Client: The target is an unannotated protein from Actinomycetes: MTSSDSEAGMSVTRNGTPIVLDTSALLAWLLGETGADVVREAIGPRAVVSAANWAELARKVSDKGIDWPQLRNALVALGLNVEPVTAADAETSATIGERGDGLSLGDRLCIAVGRRLNCNVLTADTAWTQLPGVVLIRRGAGRP

The starting design is an antibody Fv: VH: QITLKESGPTLVKPTQTLTLTCTFSGFSLATDIVESSWIRQPPGKALEWLASINHLELDEYNPSLKSRLTVTKDTSKNQVVLTMTNMDPVDTATYYCARDSSFYFIYWGQGTLVTVSS VL: DIQMTQSPSSLSTSVGDRVTITCRASQDVDDEVAWYQQKPGKAPKLLIYDASTLQSGVASRFSGSGSGTDFTFTISSLQPEDVATYFCQQYEYSPPTFGQGTKLEIK

Predicted starting complex, target first:
């Protein structure tokens, strides 16, 4: 695959292939963790974050003393799109994963949004590695 | 090789403003995704975080010292600058610059001792 | 500010002994705790982050555990080069705060 071939084939559409970022991916970029460069390449007008992950991000960065309005404005200026979570996403989330797999409701909603948008989800969370359409931003993140 | 080097005065009089510069090599403040921090350690005491600035120019300050601190970045010189106003003898400490990930600190400068006395 | 209280404040033990240092946060900090080693006249060195993850290049005799408010740092078999001050740090909430340190010596 080459990006130039993809761009040429999509010259008449504004959509391009979106990519969903979960909270851990955005935090890795914001806080300079391993894998931040992968997220940097994804951030832009095609990047999507679910409203559930947006809420989680806002809380997390506020706890760390980061000015949320300033960060929000920077992310919007970079073109990041906040995607609402729909009732259909909620129903899809019930089918994602297995009992006891450690995935939170927010994780399942994130993946559901990725399925609805027919695109990959970037995460730093290795618990997601067995799920279709999920791409890790780093290997061994969280390995002791 | 990544290195961080603090520079600035080692002796400051009470009420003066301290300006410290951290010069980075082995990575670029202009293009790399990195947060830069200032941390101090009074002799024989715990480390105290002072300020940070990241690749988006978002600066953050220890609330107890916020009115006295400014951190800025000069990407053309690959430097981060800390300014601390109204110095007092209790501010005598070794001042470190550091590069952090998620507010834990992986790379540290060697530190510079700043003594505040008449 | 979140207080990080270390115990003990100093420790003297023998080469080969198991060393345990504890750190208590004044409120829940999840697993966002780091441990550092500092030798006299030197900058701190990161050993452990996220409570239990060993930093790259750090000897496997160092380990950490805990979540919430109670955290433990362990050296499985003390070596002469481990003489230093060790301290914890939380980074869940601003400002990130450090413990007062534990000075480790060999008898």
């Amino acid at each position: 695959m080459t990006s130039s071939d993809s761009e040429a084939g999509m010259s008449v559409t504004r959509n391009g292939t979106p990519i969903v970022l979960d909270t851990s991916a955005l935090l890795a970029w914001l806080l300079g963790e391993t894998g931040a460069d992968v997220v940097r390449e994804a951030i832009g007008p095609r990047a999507v974050v679910s409203a559930a992950n947006w809420a989680e991000l806002a809380r997390k960065v506020s706890d760390k003393g980061i000015d949320w309005p300033q960060l929000r404005n920077a992310l919007v200026a970079l073109g990041l799109n906040v995607e609402p979570v729909t009732a259909a996403d909620a129903e899809t989330s019930a089918t994602i994963g297995e009992r006891g797999d450690g995935l939170s409701l927010g994780d399942r909603l994130c993946i559901a949004v990725g399925r609805r948008l027919n695109c990959n989800v970037l995460t730093a969370d290795t618990a997601w590695t067995q799920l279709p359409g999920v791409v890790l931003i780093r290997r061994g993140a969280g390995r002791p | 090789q990544i290195t961080l080097k603090e520079s600035g005065p080692t002796l400051v009089k009470p009420t003066q403003t301290l300006t410290l510069t951290c010069t980075f090599s082995g990575f670029s403040l202009a293009t790399d995704i990195v947060e830069s921090s200032w941390i101090r350690q009074p002799p024989g005491k715990a480390l105290e975080w002072l300020a940070s600035i990241n690749h988006l120019e978002l600066d953050e300050y220890n609330p107890s010292l916020k009115s006295r601190l400014t951190v800025t970045k000069d990407t053309s010189k690959n430097q981060v600058v800390l300014t601390m106003t109204n110095m007092d003898p209790v501010d005598t400490a070794t001042y470190y610059c550091a590069r952090d990930s998620s507010f834990y600190f992986i790379y540290w400068g060697q530190g510079t001792l700043v003594t505040v006395s008449s | 500010d979140i207080q990080m209280t270390q115990s003990p404040s100093s420790l003297s033990t023998s080469v080969g002994d198991r060393v345990t240092i504890t750190c208590r946060a004044s409120q829940d900090v999840d697993d966002e705790v780091a441990w550092y080693q500092q030798k006299p006249g030197k900058a701190p060195k990161l050993l452990i982050y996220d409570a239990s993850t060993l930093q790259s290049g750090v000897a496997s005799r160092f380990s950490g555990s805990g979540s919430g408010t109670d955290f433990t740092f362990t050296i499985s078999s003390l070596q002469p080069e481990d003489v230093a001050t060790y301290f914890c740090q939380q980074y869940e909430y601003s400002p990130p705060t450090f413990g007062q340190g534990t000075k480790l010596e060999i008898k």

How does it sit?

Consultant: The heavy chain (HC) covers target Trp29 through Glu33, plus Ala36, Arg40, Ile66, Gln70 and Leu71. The light chain (LC) gathers around target Asp63 and Lys64, at a helix end. Numbering is sequential along each chain. All structures and binding effects here are computed, not measured.

Client: What do HC S102Y, HC F103Y and LC Y91D do?

Consultant: Predicted affinity falls sharply. Originally, HC Ser102 hydrogen-bonds to target Leu31 and Glu33, while HC Phe103 and LC Tyr91 meet target Lys64. No reliable pose emerges, and no single mutation can be blamed.

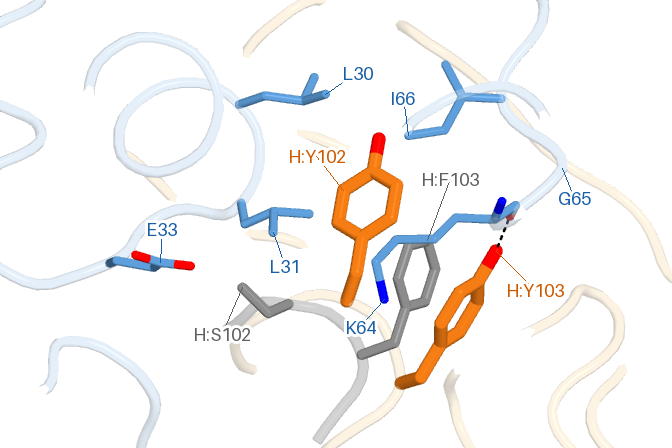
HC S102Y and F103Y, old side chains gray and new orange, with target Leu30, Leu31, Glu33, Lys64 and Ile66 in blue. Each close-up shows one of several predicted models, with close polar atoms joined by dashes; only those that persist from model to model count as bonds in the text.

Client: And HC T31L, HC I33D and LC E92D?

Consultant: This is expected to be a much weaker binder, with no dependable pose. HC Thr31 and Ile33 originally meet target Arg40, and LC Glu92 pairs with target Lys60. Putting charge in place of isoleucine's nonpolar packing may contribute.

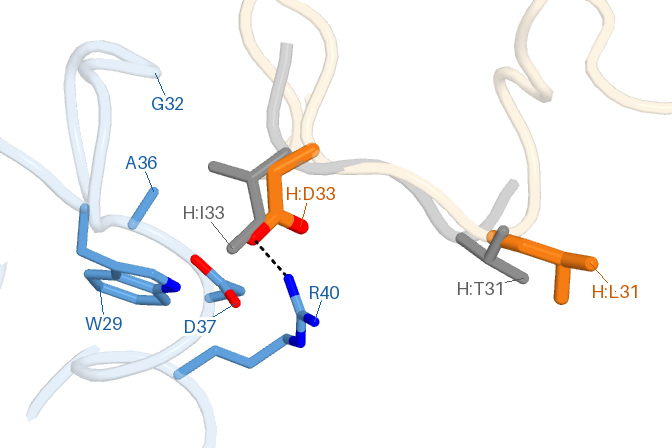
HC I33D and T31L near target Ala36, Asp37 and Arg40.

Client: What about HC D32W, LC T53G and LC E92N?

Consultant: Predicted affinity falls steeply. The first two positions had little or no target contact, and asparagine cannot keep LC Glu92's salt bridge to target Lys60. With the pose uncertain, the cause stays open.

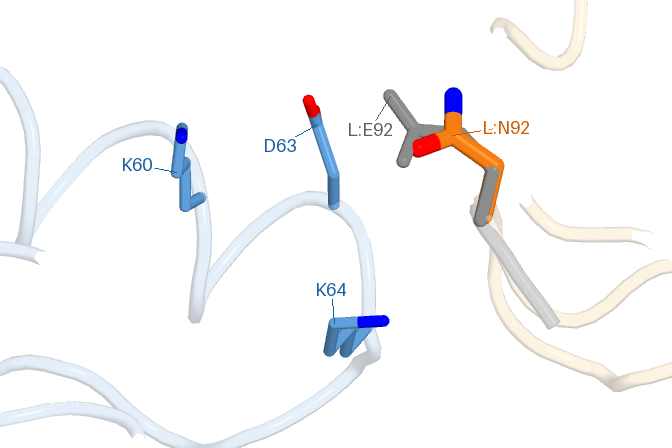
LC E92N near target Lys60, Asp63 and Lys64.

Client: HC L56G with HC F103Y?

Consultant: A far weaker binder is expected. Glycine removes the side chain resting on target Trp29, and tyrosine adds a hydroxyl to the ring beside target Lys64. Either could hurt, but the design cannot be placed reliably.

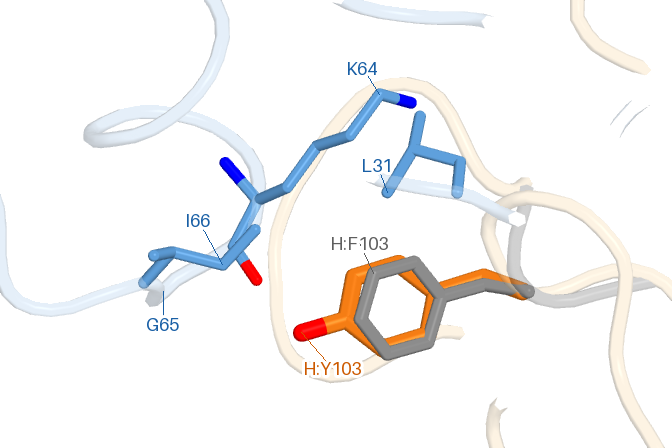
HC F103Y overlaid on the earlier pose, near target Leu31, Lys64 and Ile66.

Client: HC H55P alone?

Consultant: Predicted affinity falls heavily, leaving no trustworthy pose. HC His55 lay against target Trp29 and Leu30; proline probably sacrifices that packing and may distort the loop.

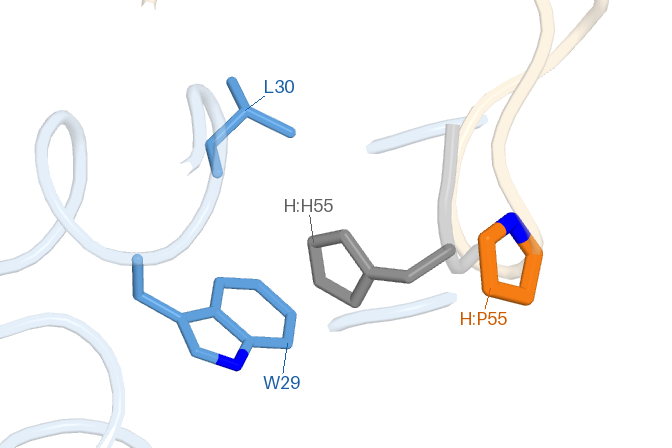
HC H55P overlaid on the earlier pose, near target Trp29 and Leu30.

Client: How does HC S102N fare?

Consultant: Predicted affinity rises, making this the best design so far. Asparagine keeps the backbone bond and packing with target Leu31, but hydrogen-bonds to target Lys64 instead of Glu33. Its longer reach may tie both parts of the site together. HC His55 also gains a bond to target Trp29's backbone.

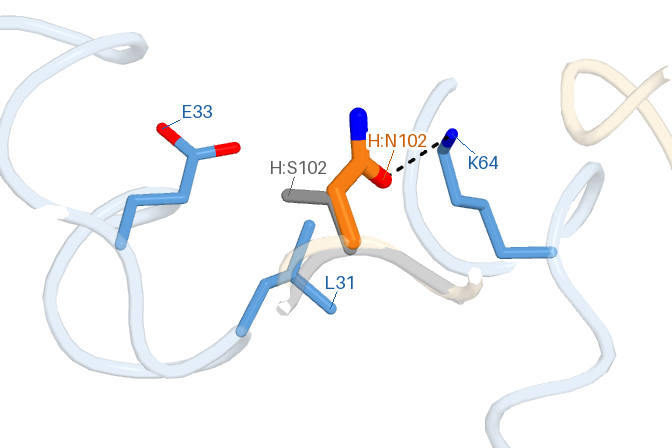
HC S102N near target Leu31, Glu33 and Lys64.

Client: Keeping that, what does HC S101G do?

Consultant: It is expected to be a weaker binder. Serine's hydrogen bond to target Gly32's backbone disappears, as do HC Asn102's backbone bond with target Leu31 and HC His55's packing on target Trp29. Glycine may leave the loop too flexible.

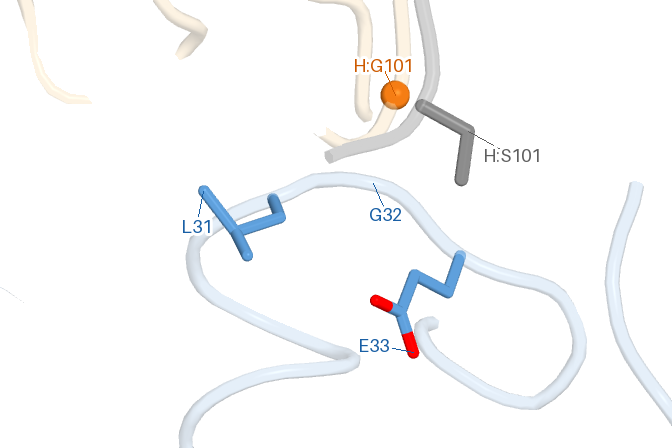
HC S101G near target Leu31, Gly32 and Glu33.

Client: HC N54E, HC L58F and LC T53L?

Consultant: Predicted affinity falls a long way. HC Asn54 grazed target Leu30, HC Leu58 rested on target Gln70 and Leu71, and LC Thr53 had no lasting contact. Added charge or bulk may fit poorly, though no credible pose confirms it.

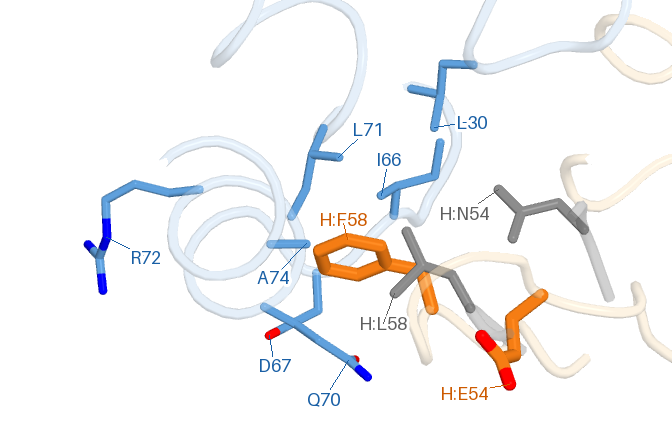
HC L58F and N54E overlaid on the earlier pose, near target Leu30, Gln70 and Leu71.

Client: What about HC H55F?

Consultant: A much weaker binder is expected, with no settled pose. Phenylalanine keeps a ring but cannot make histidine's hydrogen bonds to target Trp29, suggesting that packing alone is insufficient here.

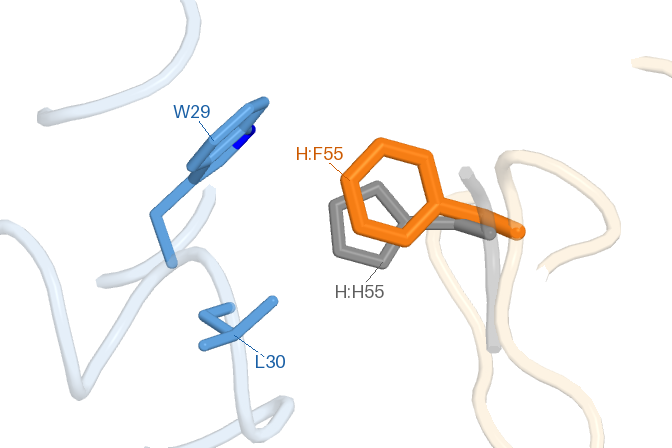
HC H55F overlaid on the earlier pose, near target Trp29 and Leu30.

Client: HC E35N with HC D59T?

Consultant: Predicted affinity rises sharply, and both mutations join the best design so far. HC Glu35 hydrogen-bonded to the target backbone at Leu31 and Gly32; asparagine bonds at Leu30 and Leu31. HC Asn102 also gains a bond to target Glu33. HC position 59 has no steady contact either way, so a better fit of the shorter side chain at 35 is the likelier explanation, though neither mutation is isolated.

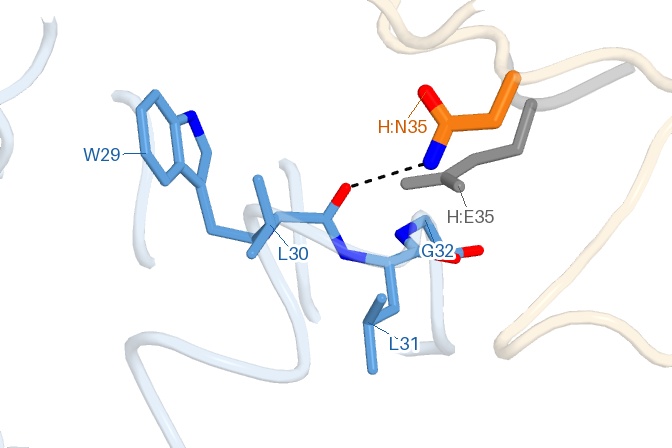
HC E35N near target Leu30, Leu31 and Gly32.

Client: From there, HC F103D and LC S94W?

Consultant: This is expected to be a far weaker binder. Aspartate replaces a ring that lay against target Leu31 and Lys64, while tryptophan may crowd the spot where serine's backbone bonds to target Asp63. Without a reliable pose, both explanations are tentative.

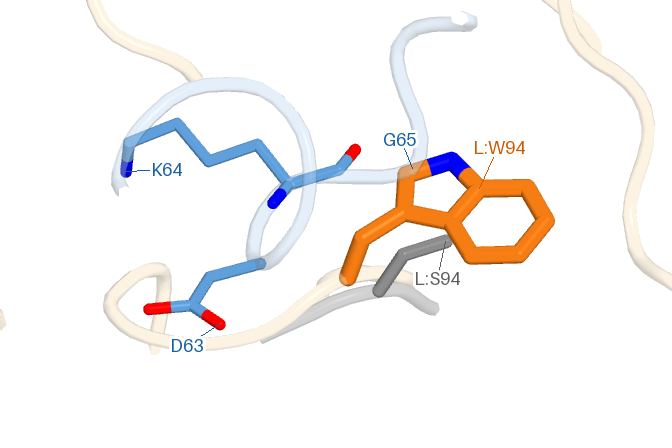
LC S94W overlaid on the earlier pose, near target Asp63, Lys64 and Gly65.

Client: HC N35D and HC E60V?

Consultant: Predicted affinity is about level, so this design is not kept. Aspartate bonds to the target backbone at Gly32 instead of Leu30 and Leu31, while valine covers target Gly65 and Ile66 as glutamate did. New contacts, HC Asn54 with target Leu30 and HC Ile33 with target Asp37, may compensate for the shift.

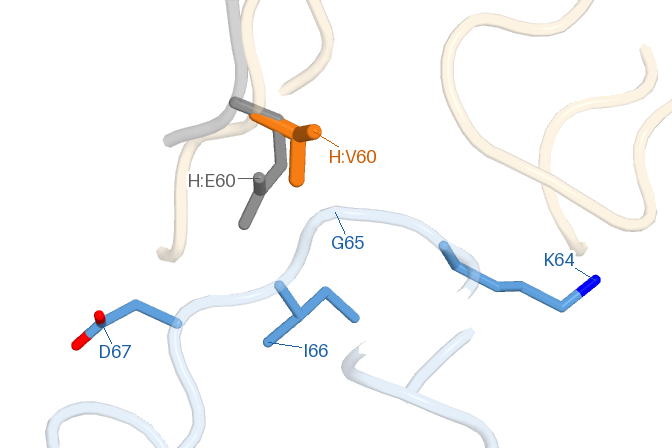
HC E60V near target Gly65 and Ile66.

Client: And HC D100T?

Consultant: Predicted affinity hardly moves, and the best design so far stands. Both residues only brush the target around Leu31. HC Phe103 gains packing on target Ile66 while HC Ser101 loses its bond to target Gly32, perhaps an even trade.

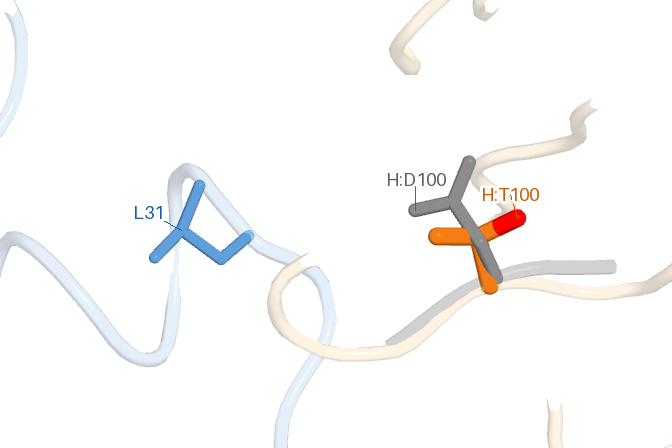
HC D100T near target Leu31.

Client: What does HC L56R do?

Consultant: Predicted affinity falls. Arginine still lies against target Trp29, but HC Ser101's bond to target Gly32 is lost. A compact nonpolar side chain probably suits this aromatic surface better than a long charged one.

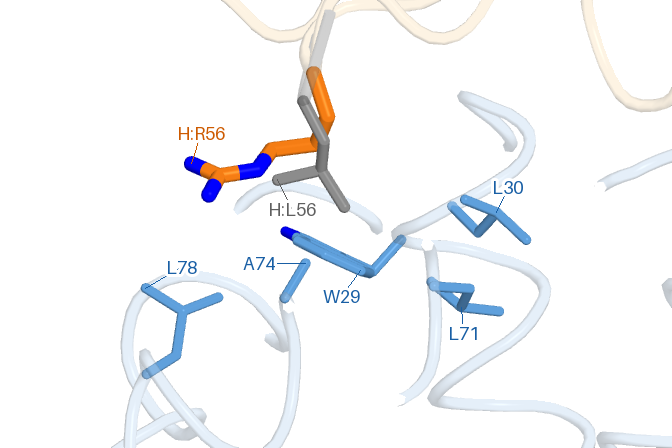
HC L56R near target Trp29, Leu30 and Leu71.

Client: HC E57G, E60V and S101R together?

Consultant: A stronger binder is expected, and all three enter the best design so far. Arginine trades serine's bond to target Gly32 for packing on target Glu33, whose opposite charge may help. Valine stays on target Gly65 and Ile66, and HC position 57 still lacks steady contact. HC Ile33 and Phe103 add packing on target Asp37 and Ile66, respectively. No one mutation can take the credit.

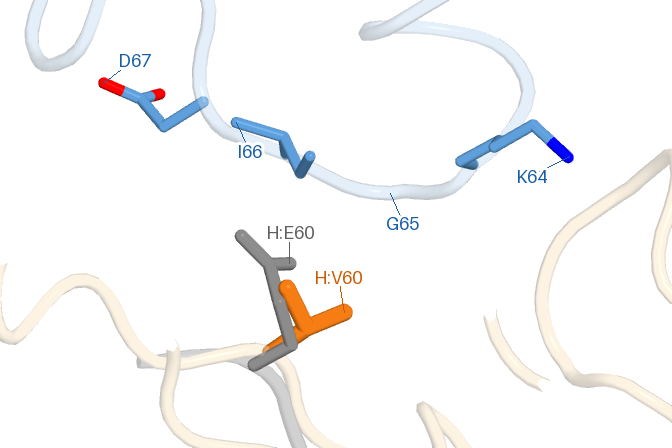
HC E60V near target Lys64, Gly65, Ile66 and Asp67.

Client: HC D100E with LC S94L?

Consultant: Predicted affinity falls. HC position 100 still only grazes target Leu31. Leucine moves serine's backbone bond from target Asp63 to Lys64 and presses on target Gly65, which HC Val60 stops packing against. Its bulk may be responsible, even though LC Glu92 gains a backbone bond to target Lys64 and escapes target Asp63's like charge.

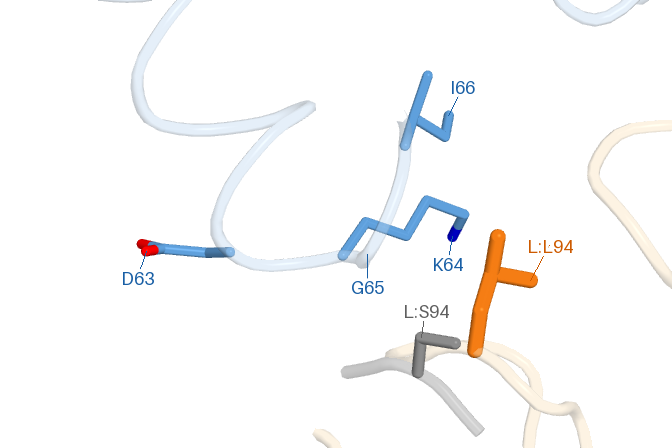
LC S94L near target Asp63, Lys64 and Gly65.

Client: Which design is best overall?

Consultant: The one with HC E35N, E57G, D59T, E60V, S101R and S102N, expected to be a far stronger binder than the start: VH: QITLKESGPTLVKPTQTLTLTCTFSGFSLATDIVNSSWIRQPPGKALEWLASINHLGLTVYNPSLKSRLTVTKDTSKNQVVLTMTNMDPVDTATYYCARDRNFYFIYWGQGTLVTVSS VL: DIQMTQSPSSLSTSVGDRVTITCRASQDVDDEVAWYQQKPGKAPKLLIYDASTLQSGVASRFSGSGSGTDFTFTISSLQPEDVATYFCQQYEYSPPTFGQGTKLEIK

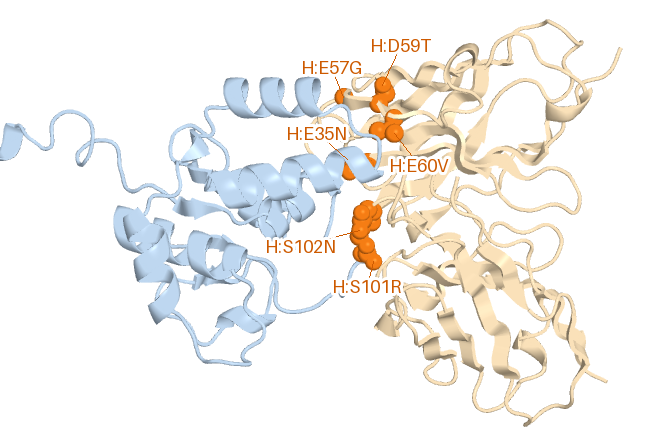
The final complex, target pale blue and binder pale orange, with side chains that differ from the start as orange spheres.

Client: So what does this target want?

Consultant: The predictions favor modestly sized polar residues that hydrogen-bond to the target backbone from Trp29 to Leu31: HC Asn35, His55 and Asn102. Around them they favor nonpolar packing: HC Ile33 on the target helix bearing Arg40, HC Leu56 on target Trp29, HC Leu58 on target Leu71, and HC Phe103 on target Lys64 and Ile66. HC Arg101 is accommodated beside target Glu33. Target Lys64 takes a salt bridge from LC Glu32 and a backbone bond from LC Tyr91, with small LC Ser94 alongside.

They disfavor proline or phenylalanine at HC 55, arginine at HC 56 and glycine at HC 101. Replacing HC Phe103 or LC Glu92, or enlarging LC Ser94, also looks unfavorable, though that evidence comes only from combined mutations.